Client: The target is cytotoxic T-lymphocyte protein 4 from Pipridae: MLSILVTMGFLCTATASAEVMEVTQPAMVLANRQGVASLVCTYKHIGNAKEIRVTLLKQTGDGFTEICAATYTSELKTFRVEAVMQCHISPGRNNVTLTLAGLQASDTGLYVCKMERMYPPPYFTNMGNGTHLYVIDKEKTMSYYWSLCENAF

The starting nanobody is: QVQLQESGGGLVQAGGSLRLSCAASGRTSSIIWIGWFRQAPGKEREFVATVSLRLGSTVYADFVKGRFTLSRDNAKNMVYLQMNSLKPEDTAVYYCGALAILYDGGTYYVKDYWGQGTQVTVSS

Co-folded model of the target and the binder:
Amino acid sequence: MLSILVTMGFLCTATASAEVMEVTQPAMVLANRQGVASLVCTYKHIGNAKEIRVTLLKQTGDGFTEICAATYTSELKTFRVEAVMQCHISPGRNNVTLTLAGLQASDTGLYVCKMERMYPPPYFTNMGNGTHLYVIDKEKTMSYYWSLCENAF
Amino acid sequence: QVQLQESGGGLVQAGGSLRLSCAASGRTSSIIWIGWFRQAPGKEREFVATVSLRLGSTVYADFVKGRFTLSRDNAKNMVYLQMNSLKPEDTAVYYCGALAILYDGGTYYVKDYWGQGTQVTVSS
């Protein structure tokens, strides 16, 4: 148990705060010509987690649909992969890379990375701010990419 | 749903031993980890010991210092806490707690479950 240190210019009491887990993801990702995109979710302050779950969510209307999820260990071993599309999950020490394949234009949208500390206690979770994933029709490839670069930022 | 029922609490003298039992029933295959927490009067509930049913690893709170041993019987869905060398400061209500992952119409969600607690009182 840590205490927050408060300094007031005279006698102070040492105190510490619990840092909240942070999840970061890129603002935008563009699928390549083969319909493949990789999204890196970075996190801080997960502590001594032995089991972590990552879930990639797609915004659909006012809610979210689970695209893929995996659980992995502190030794970076993945078990329990659940996916509605081709999804490769490669965990790292403070990040996880999710690679989506077989993407079509209809898969364009906002994707959110959710990170969960599953074990040991305490359980806690957080989400990133989202990644805009763009997937275009091959017939429109060059014009569409140029338009996205000029207008989407 | 998961149900947890504790037993084995009681009054014991300092230096004595008790064995707590937690019986899990219901959708027990959804449990990720199960273990013991305690709450003394006027204090917050604190972690004692857990075991991951997926990884098999056990984690103990630092204050345990080898005095408590967590074990399980998977066939009976039972988790035990053997408490030795008990001290008056171990006096608390002991709770069996579990974390489960459940599926509801296309979405996985996490839920904790708690027993009603069992009193352990250690006299000087």

Where do they meet?

Consultant: Every structure and binding outcome here is computed, and none is measured. Numbering runs sequentially along each chain, without an antibody scheme.

The site centres on the target's Met118, Tyr119, Pro120 and Pro121. The binder's Trp33 hydrogen-bonds to the Met118 backbone and, with framework residues Phe37 and Phe47, surrounds Pro121. CDR2 holds target Tyr119 and reaches Lys50, Glu51, Phe79 and Arg80, while CDR3 covers target Arg53, Glu82 and Tyr123.

Client: What does p.Thr50Lys/p.Arg54Tyr do in CDR2?

Consultant: Predicted binding is far weaker. Binder Thr50 normally sits against target Tyr119 and Pro121, and binder Arg54 forms a salt bridge with target Glu51. The mutant has no reliable placement, so neither mutation can be singled out.

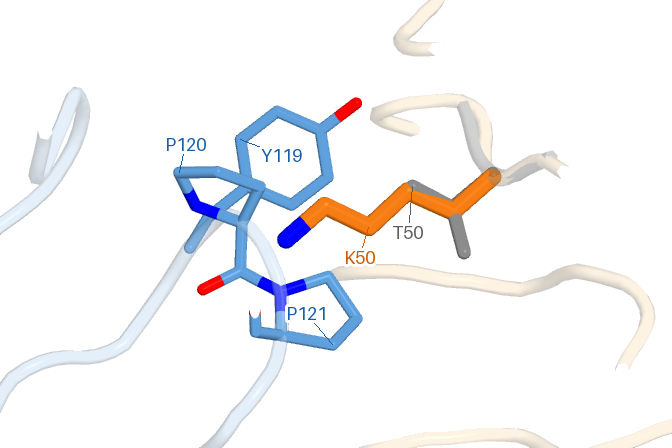
The p.Thr50Lys mutation overlaid on the earlier pose near target Tyr119, Pro120 and Pro121, with the old side chain gray, the new orange and the target blue. Each close-up shows one of several predicted models, with close polar atoms joined by dashes; some don't hold up in repeat predictions, and the text doesn't count them.

Client: And p.Val59Leu, also in CDR2?

Consultant: It is predicted to bind worse. Valine touches target Lys50, Tyr119 and Pro120, whereas leucine keeps only Pro120. New contacts appear elsewhere with target Gly9 and Phe10, but binder Phe47 leaves Pro121 and binder Thr50 loses its hydrogen bond to Tyr119. The longer side chain may unsettle the central packing.

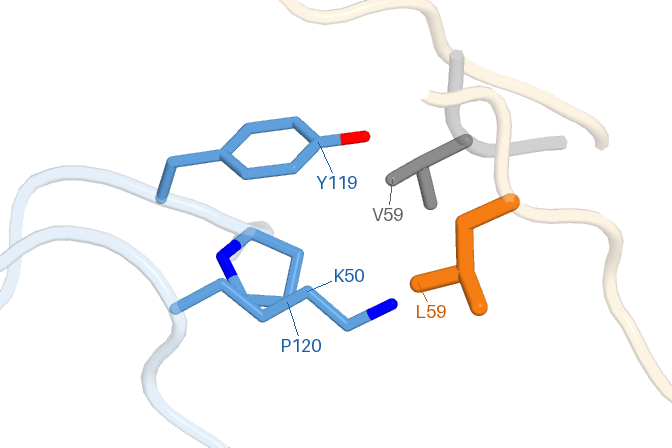
The p.Val59Leu mutation beside target Lys50, Tyr119 and Pro120.

Client: What about p.Tyr108Leu in CDR3?

Consultant: The predicted effect is negative. Leucine rests against target Arg53 and Glu82 as tyrosine does, but the backbone hydrogen bond to target Glu66 disappears. A purely nonpolar side chain probably offers these charged neighbours nothing in exchange.

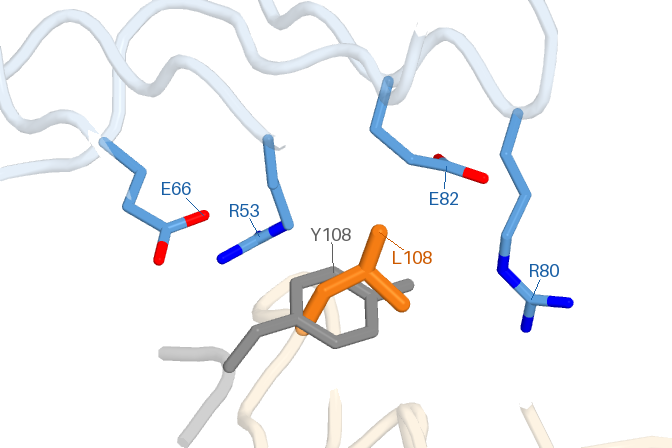
The p.Tyr108Leu mutation among target Arg53, Glu66, Arg80 and Glu82.

Client: How does p.Tyr108Arg/p.Val110Ala fare in that loop?

Consultant: The modelled interface improves, and this design becomes the incumbent, the basis for further mutations. Binder Arg108 trades tyrosine's contacts for a salt bridge with target Glu116, despite the target's positive Arg53 and Lys114 nearby. Binder Ala110 still touches target Tyr123. Binder Ile101 leaves Arg53 and joins binder Ile32 on target Met118. The bridge is a plausible cause, though this pair alone cannot establish that.

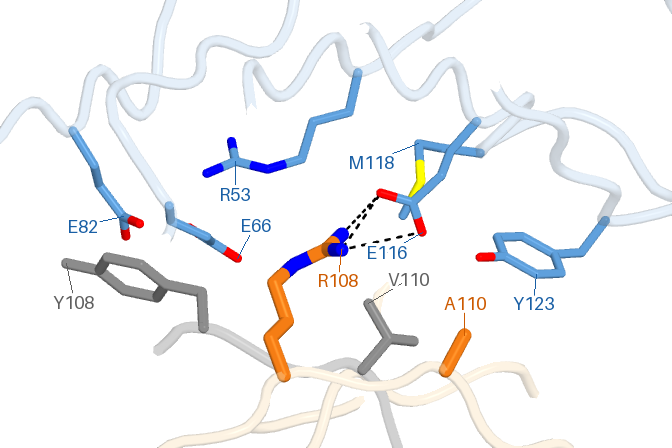
The p.Tyr108Arg/p.Val110Ala mutations with target Arg53, Glu116, Met118 and Tyr123.

Client: On that incumbent, what does p.Thr50Phe/p.Arg54Tyr give?

Consultant: It is predicted to bind far worse, and no dependable pose emerges. A ring at binder position 50 could crowd target Tyr119 and Pro121, and tyrosine at 54 lacks the charge to pair with target Glu51.

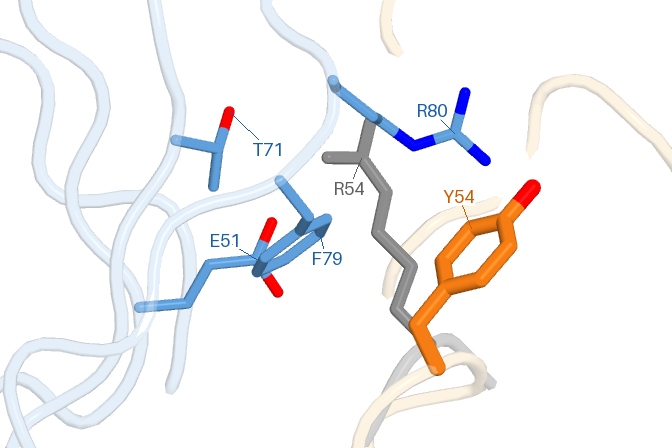
The p.Arg54Tyr mutation overlaid on the earlier pose near target Glu51, Phe79 and Arg80.

Client: And p.Val51Trp in CDR2?

Consultant: The predicted effect is strongly negative. Binder Val51 only grazes target Tyr119, and the mutant cannot be placed with confidence, so contacts explain little. Tryptophan's bulk may distort the support beneath CDR2.

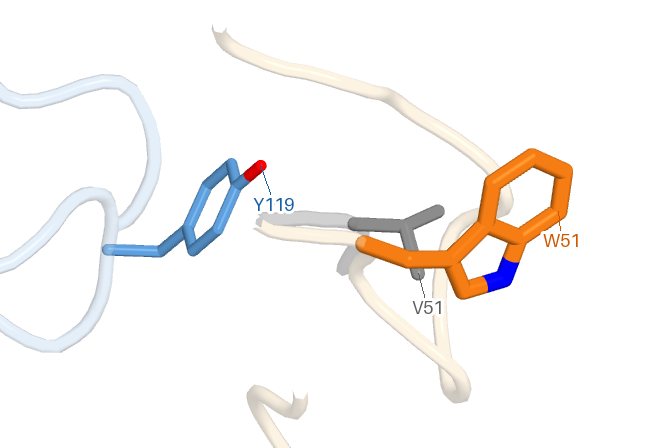
The p.Val51Trp mutation overlaid on the earlier pose beside target Tyr119.

Client: What happens with p.Thr50Asp/p.Arg54Ala?

Consultant: The modelled interface deteriorates sharply. Binder Asp50 still hydrogen-bonds to target Tyr119, though no longer through its backbone. Binder Ala54 keeps target Phe79 but loses Arg80 and the Glu51 bridge. The pose shifts, bringing binder Ser52 and Leu55 onto Glu51, apparently a poor substitute.

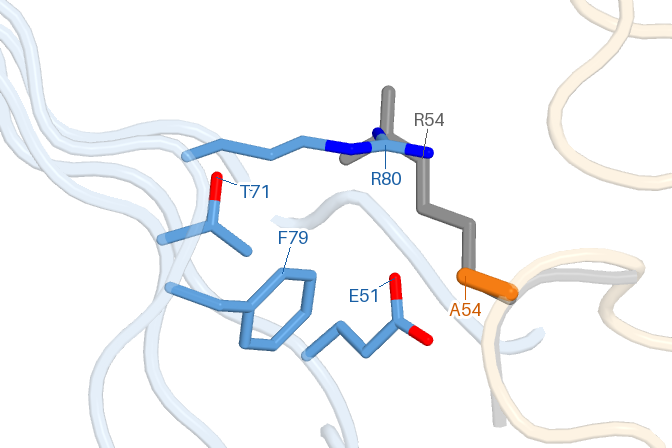
The p.Arg54Ala mutation with target Glu51, Thr71, Phe79 and Arg80.

Client: What about p.Val51Gly/p.Ala98Pro, spanning CDR2 and CDR3?

Consultant: Predicted binding is much weaker, with no trustworthy pose. Neither original residue has much contact with the target. Glycine loosens a backbone and proline restricts it, so altered loop shape is a possible cause.

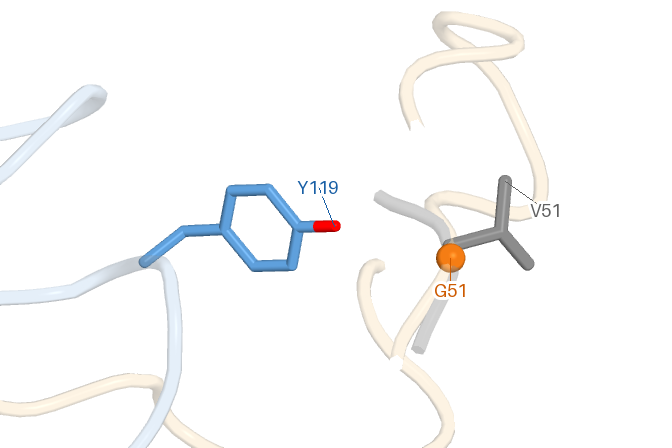
The p.Val51Gly mutation overlaid on the earlier pose near target Tyr119.

Client: And p.Ser52Asn/p.Thr58Leu in CDR2?

Consultant: The pair is predicted to be very harmful. Binder Ser52 lies against target Tyr119 and hydrogen-bonds to it through the backbone, while binder Thr58 only brushes it. Larger residues may not fit, but the mutant's placement is too uncertain to tell.

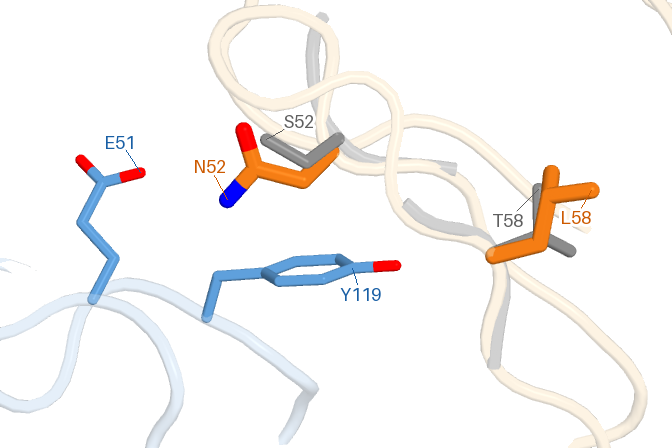
The p.Ser52Asn/p.Thr58Leu mutations overlaid on the earlier pose near target Glu51 and Tyr119.

Client: How about p.Ser52Pro/p.Val59Ile?

Consultant: This design is predicted to bind far worse and finds no convincing pose. Both original residues contact target Tyr119. Proline removes a backbone hydrogen-bond donor and isoleucine adds bulk, so either could disturb that fit.

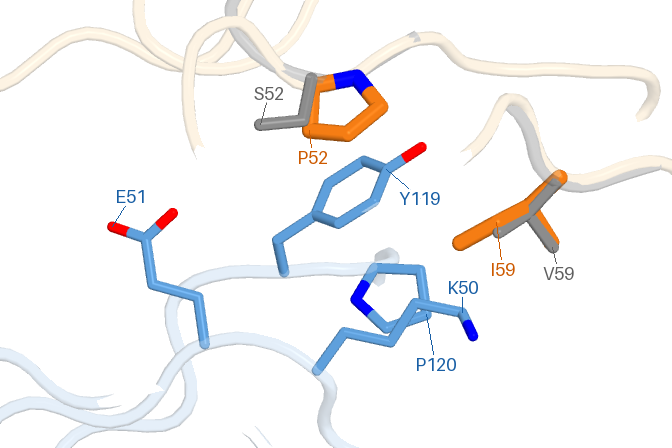
The p.Ser52Pro/p.Val59Ile mutations overlaid on the earlier pose near target Lys50, Glu51, Tyr119 and Pro120.

Client: What comes of p.Leu55Trp/p.Asp112Phe, in CDR2 and CDR3?

Consultant: The modelled interface deteriorates greatly. Binder Trp55 keeps target Phe79 and gains a hydrogen bond to Glu51, but loses leucine's contact with Lys50. Binder Phe112 reaches target Tyr123, where aspartate has no lasting contact. The pose shifts, suggesting that the large rings fit only by displacing the binder.

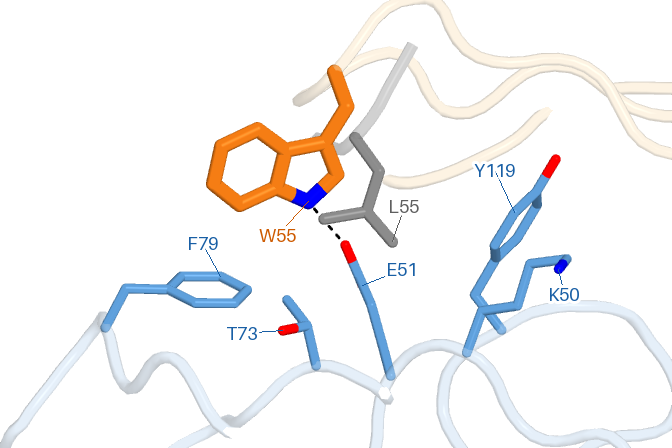
The p.Leu55Trp mutation among target Lys50, Glu51, Thr73 and Phe79.

Client: And p.Leu99Phe/p.Tyr103Ser in CDR3?

Consultant: Predicted binding is weaker. Binder position 99 meets target Tyr123 either way, and position 103 loses only a faint touch on target Glu82. These contacts do not clearly explain the decline.

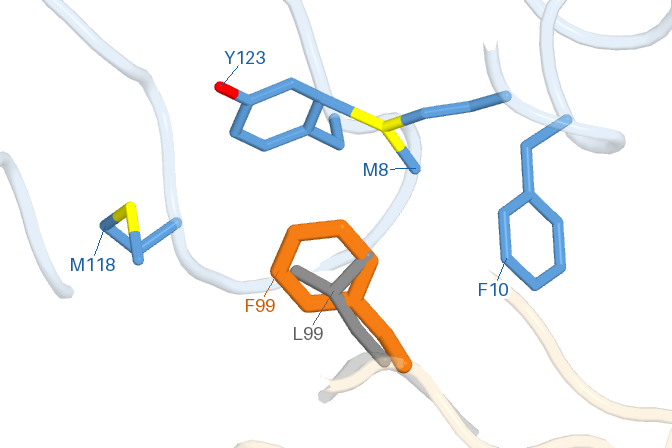
The p.Leu99Phe mutation with target Met8, Phe10, Met118 and Tyr123.

Client: What does the reversion p.Ala110Val do?

Consultant: It is predicted to be helpful, giving a new incumbent. Both residues touch target Tyr123, and valine probably fills the space more fully. Only p.Tyr108Arg now separates this design from the start, so that mutation is predicted to help on its own.

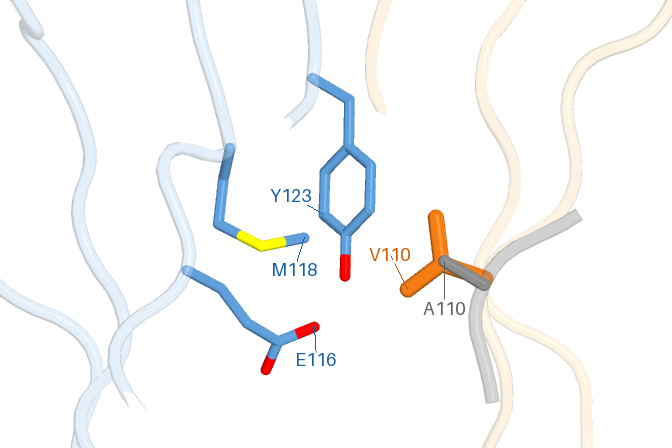
The p.Ala110Val mutation beside target Glu116, Met118 and Tyr123.

Client: From there, what about p.Ser52Ala/p.Leu55Met?

Consultant: The predicted effect is strongly negative. Binder Ala52 touches target Tyr119 without the hydrogen bond, and binder Met55 leaves target Lys50 and Phe79 for Thr73. Binder Arg54 also loses its salt bridge, and binder Ile32 its Met118 contact. New CDR3 links to target Glu82 and Glu66 apparently cannot compensate.

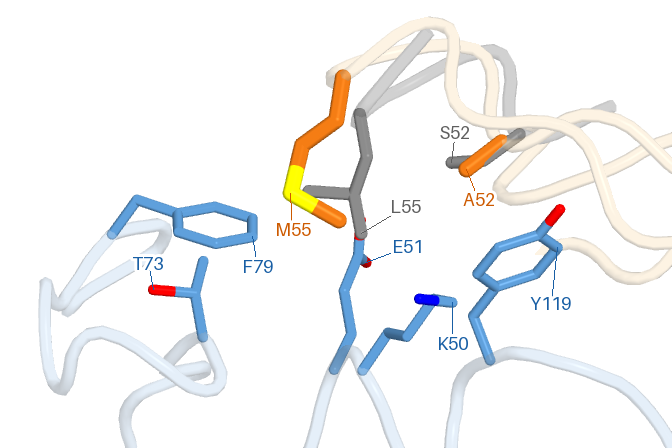
The p.Ser52Ala/p.Leu55Met mutations with target Lys50, Thr73, Phe79 and Tyr119.

Client: And p.Ile32Val in CDR1?

Consultant: Predicted binding is about unchanged, so the incumbent stays. Isoleucine rests on target Met118, while the shorter valine merely skims Met118 and Glu51. That packing seems dispensable.

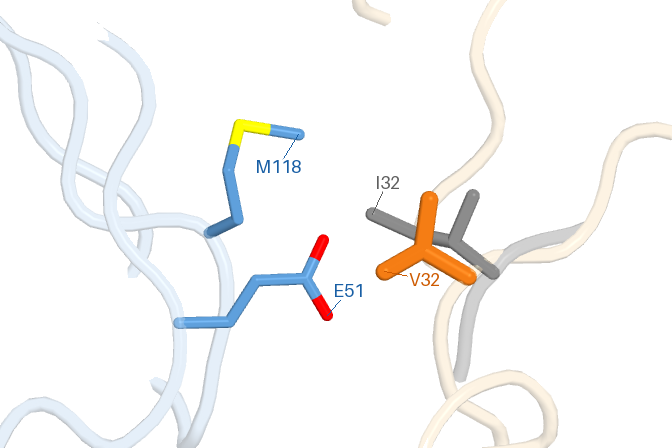
The p.Ile32Val mutation near target Glu51 and Met118.

Client: How does p.Ile32Gln/p.Leu55Ile compare?

Consultant: It is predicted to bind worse. Binder Gln32 exchanges target Met118 for a hydrogen bond to Arg80. Binder Ile55 keeps target Phe79 but swaps Lys50 for Glu51, which also gains a hydrogen bond from binder Ser52. Extra hydrogen bonds need not help, since polar groups must give up water to form them.

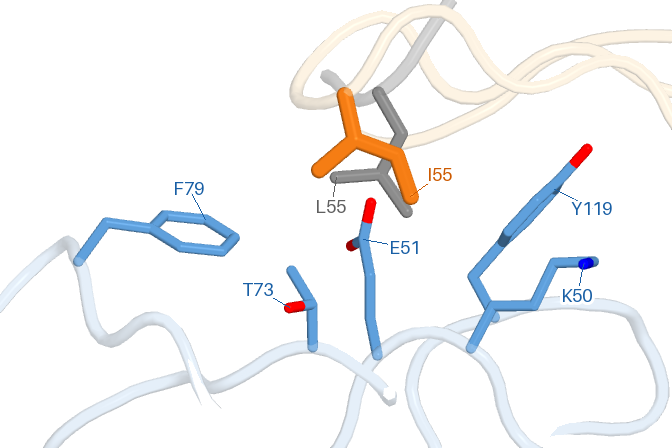
The p.Leu55Ile mutation among target Lys50, Glu51 and Phe79.

Client: What about p.Ile32Val/p.Ile101Glu, in CDR1 and CDR3?

Consultant: Predicted binding is stronger, and both mutations enter the incumbent. Binder Glu101 leaves target Met118 for a salt bridge with Arg80, and binder Tyr103 now lies against target Glu82 and hydrogen-bonds to it. Binder Val32 again makes only glancing contact. Since p.Ile32Val alone is neutral, the gain probably comes from glutamate meeting a complementary charge.

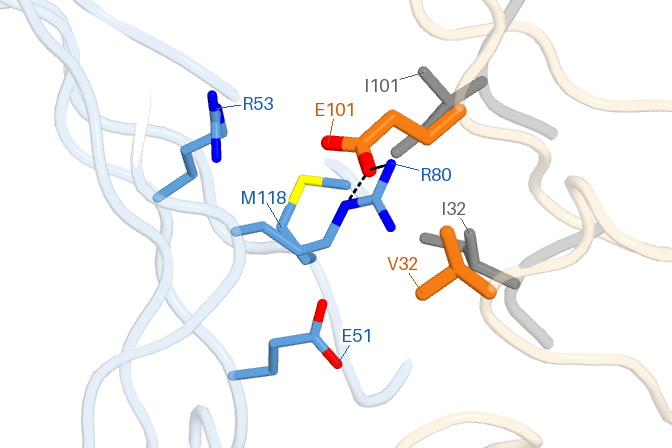
The p.Ile32Val/p.Ile101Glu mutations with target Glu51, Arg53, Arg80 and Met118.

Client: Which design is best overall?

Consultant: The one carrying p.Ile32Val/p.Ile101Glu/p.Tyr108Arg, which has a confidently modelled interface and is predicted to bind far better than the start: QVQLQESGGGLVQAGGSLRLSCAASGRTSSIVWIGWFRQAPGKEREFVATVSLRLGSTVYADFVKGRFTLSRDNAKNMVYLQMNSLKPEDTAVYYCGALAELYDGGTRYVKDYWGQGTQVTVSS

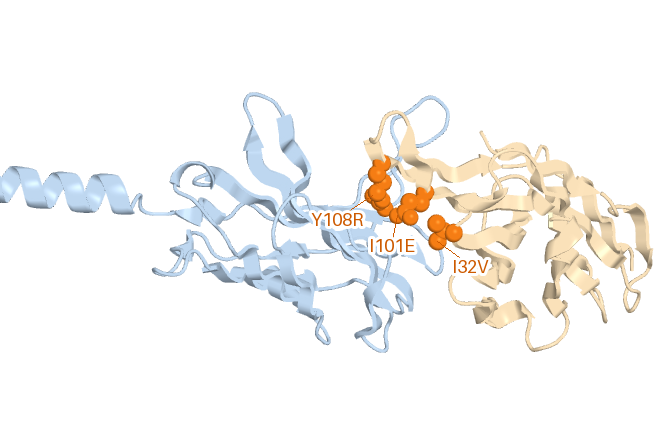
The final complex, with the target pale blue, the binder pale orange and side chains that differ from the start as orange spheres.

Client: So what does this target want from a binder?

Consultant: The predictions favor keeping the centre intact: the binder's aromatic Trp33, Phe37 and Phe47 around target Pro121, and its small Thr50, Ser52, Ser57 and Val59 around target Tyr119. They also favor medium aliphatic side chains, with binder Leu55 against target Lys50 and Phe79, and binder Leu99 and Val110 against target Tyr123.

Around that centre, they favor complementary charges: binder Arg54 with target Glu51, binder Arg108 with target Glu116, and binder Glu101 with target Arg80, supported by binder Tyr103 on target Glu82. Binder position 32 accepts isoleucine or valine.

They disfavor extra bulk in CDR2, designs that lose the Glu51 bridge, and glycine or proline at the loop positions tried, although much of that evidence comes from paired mutations whose separate effects remain unknown.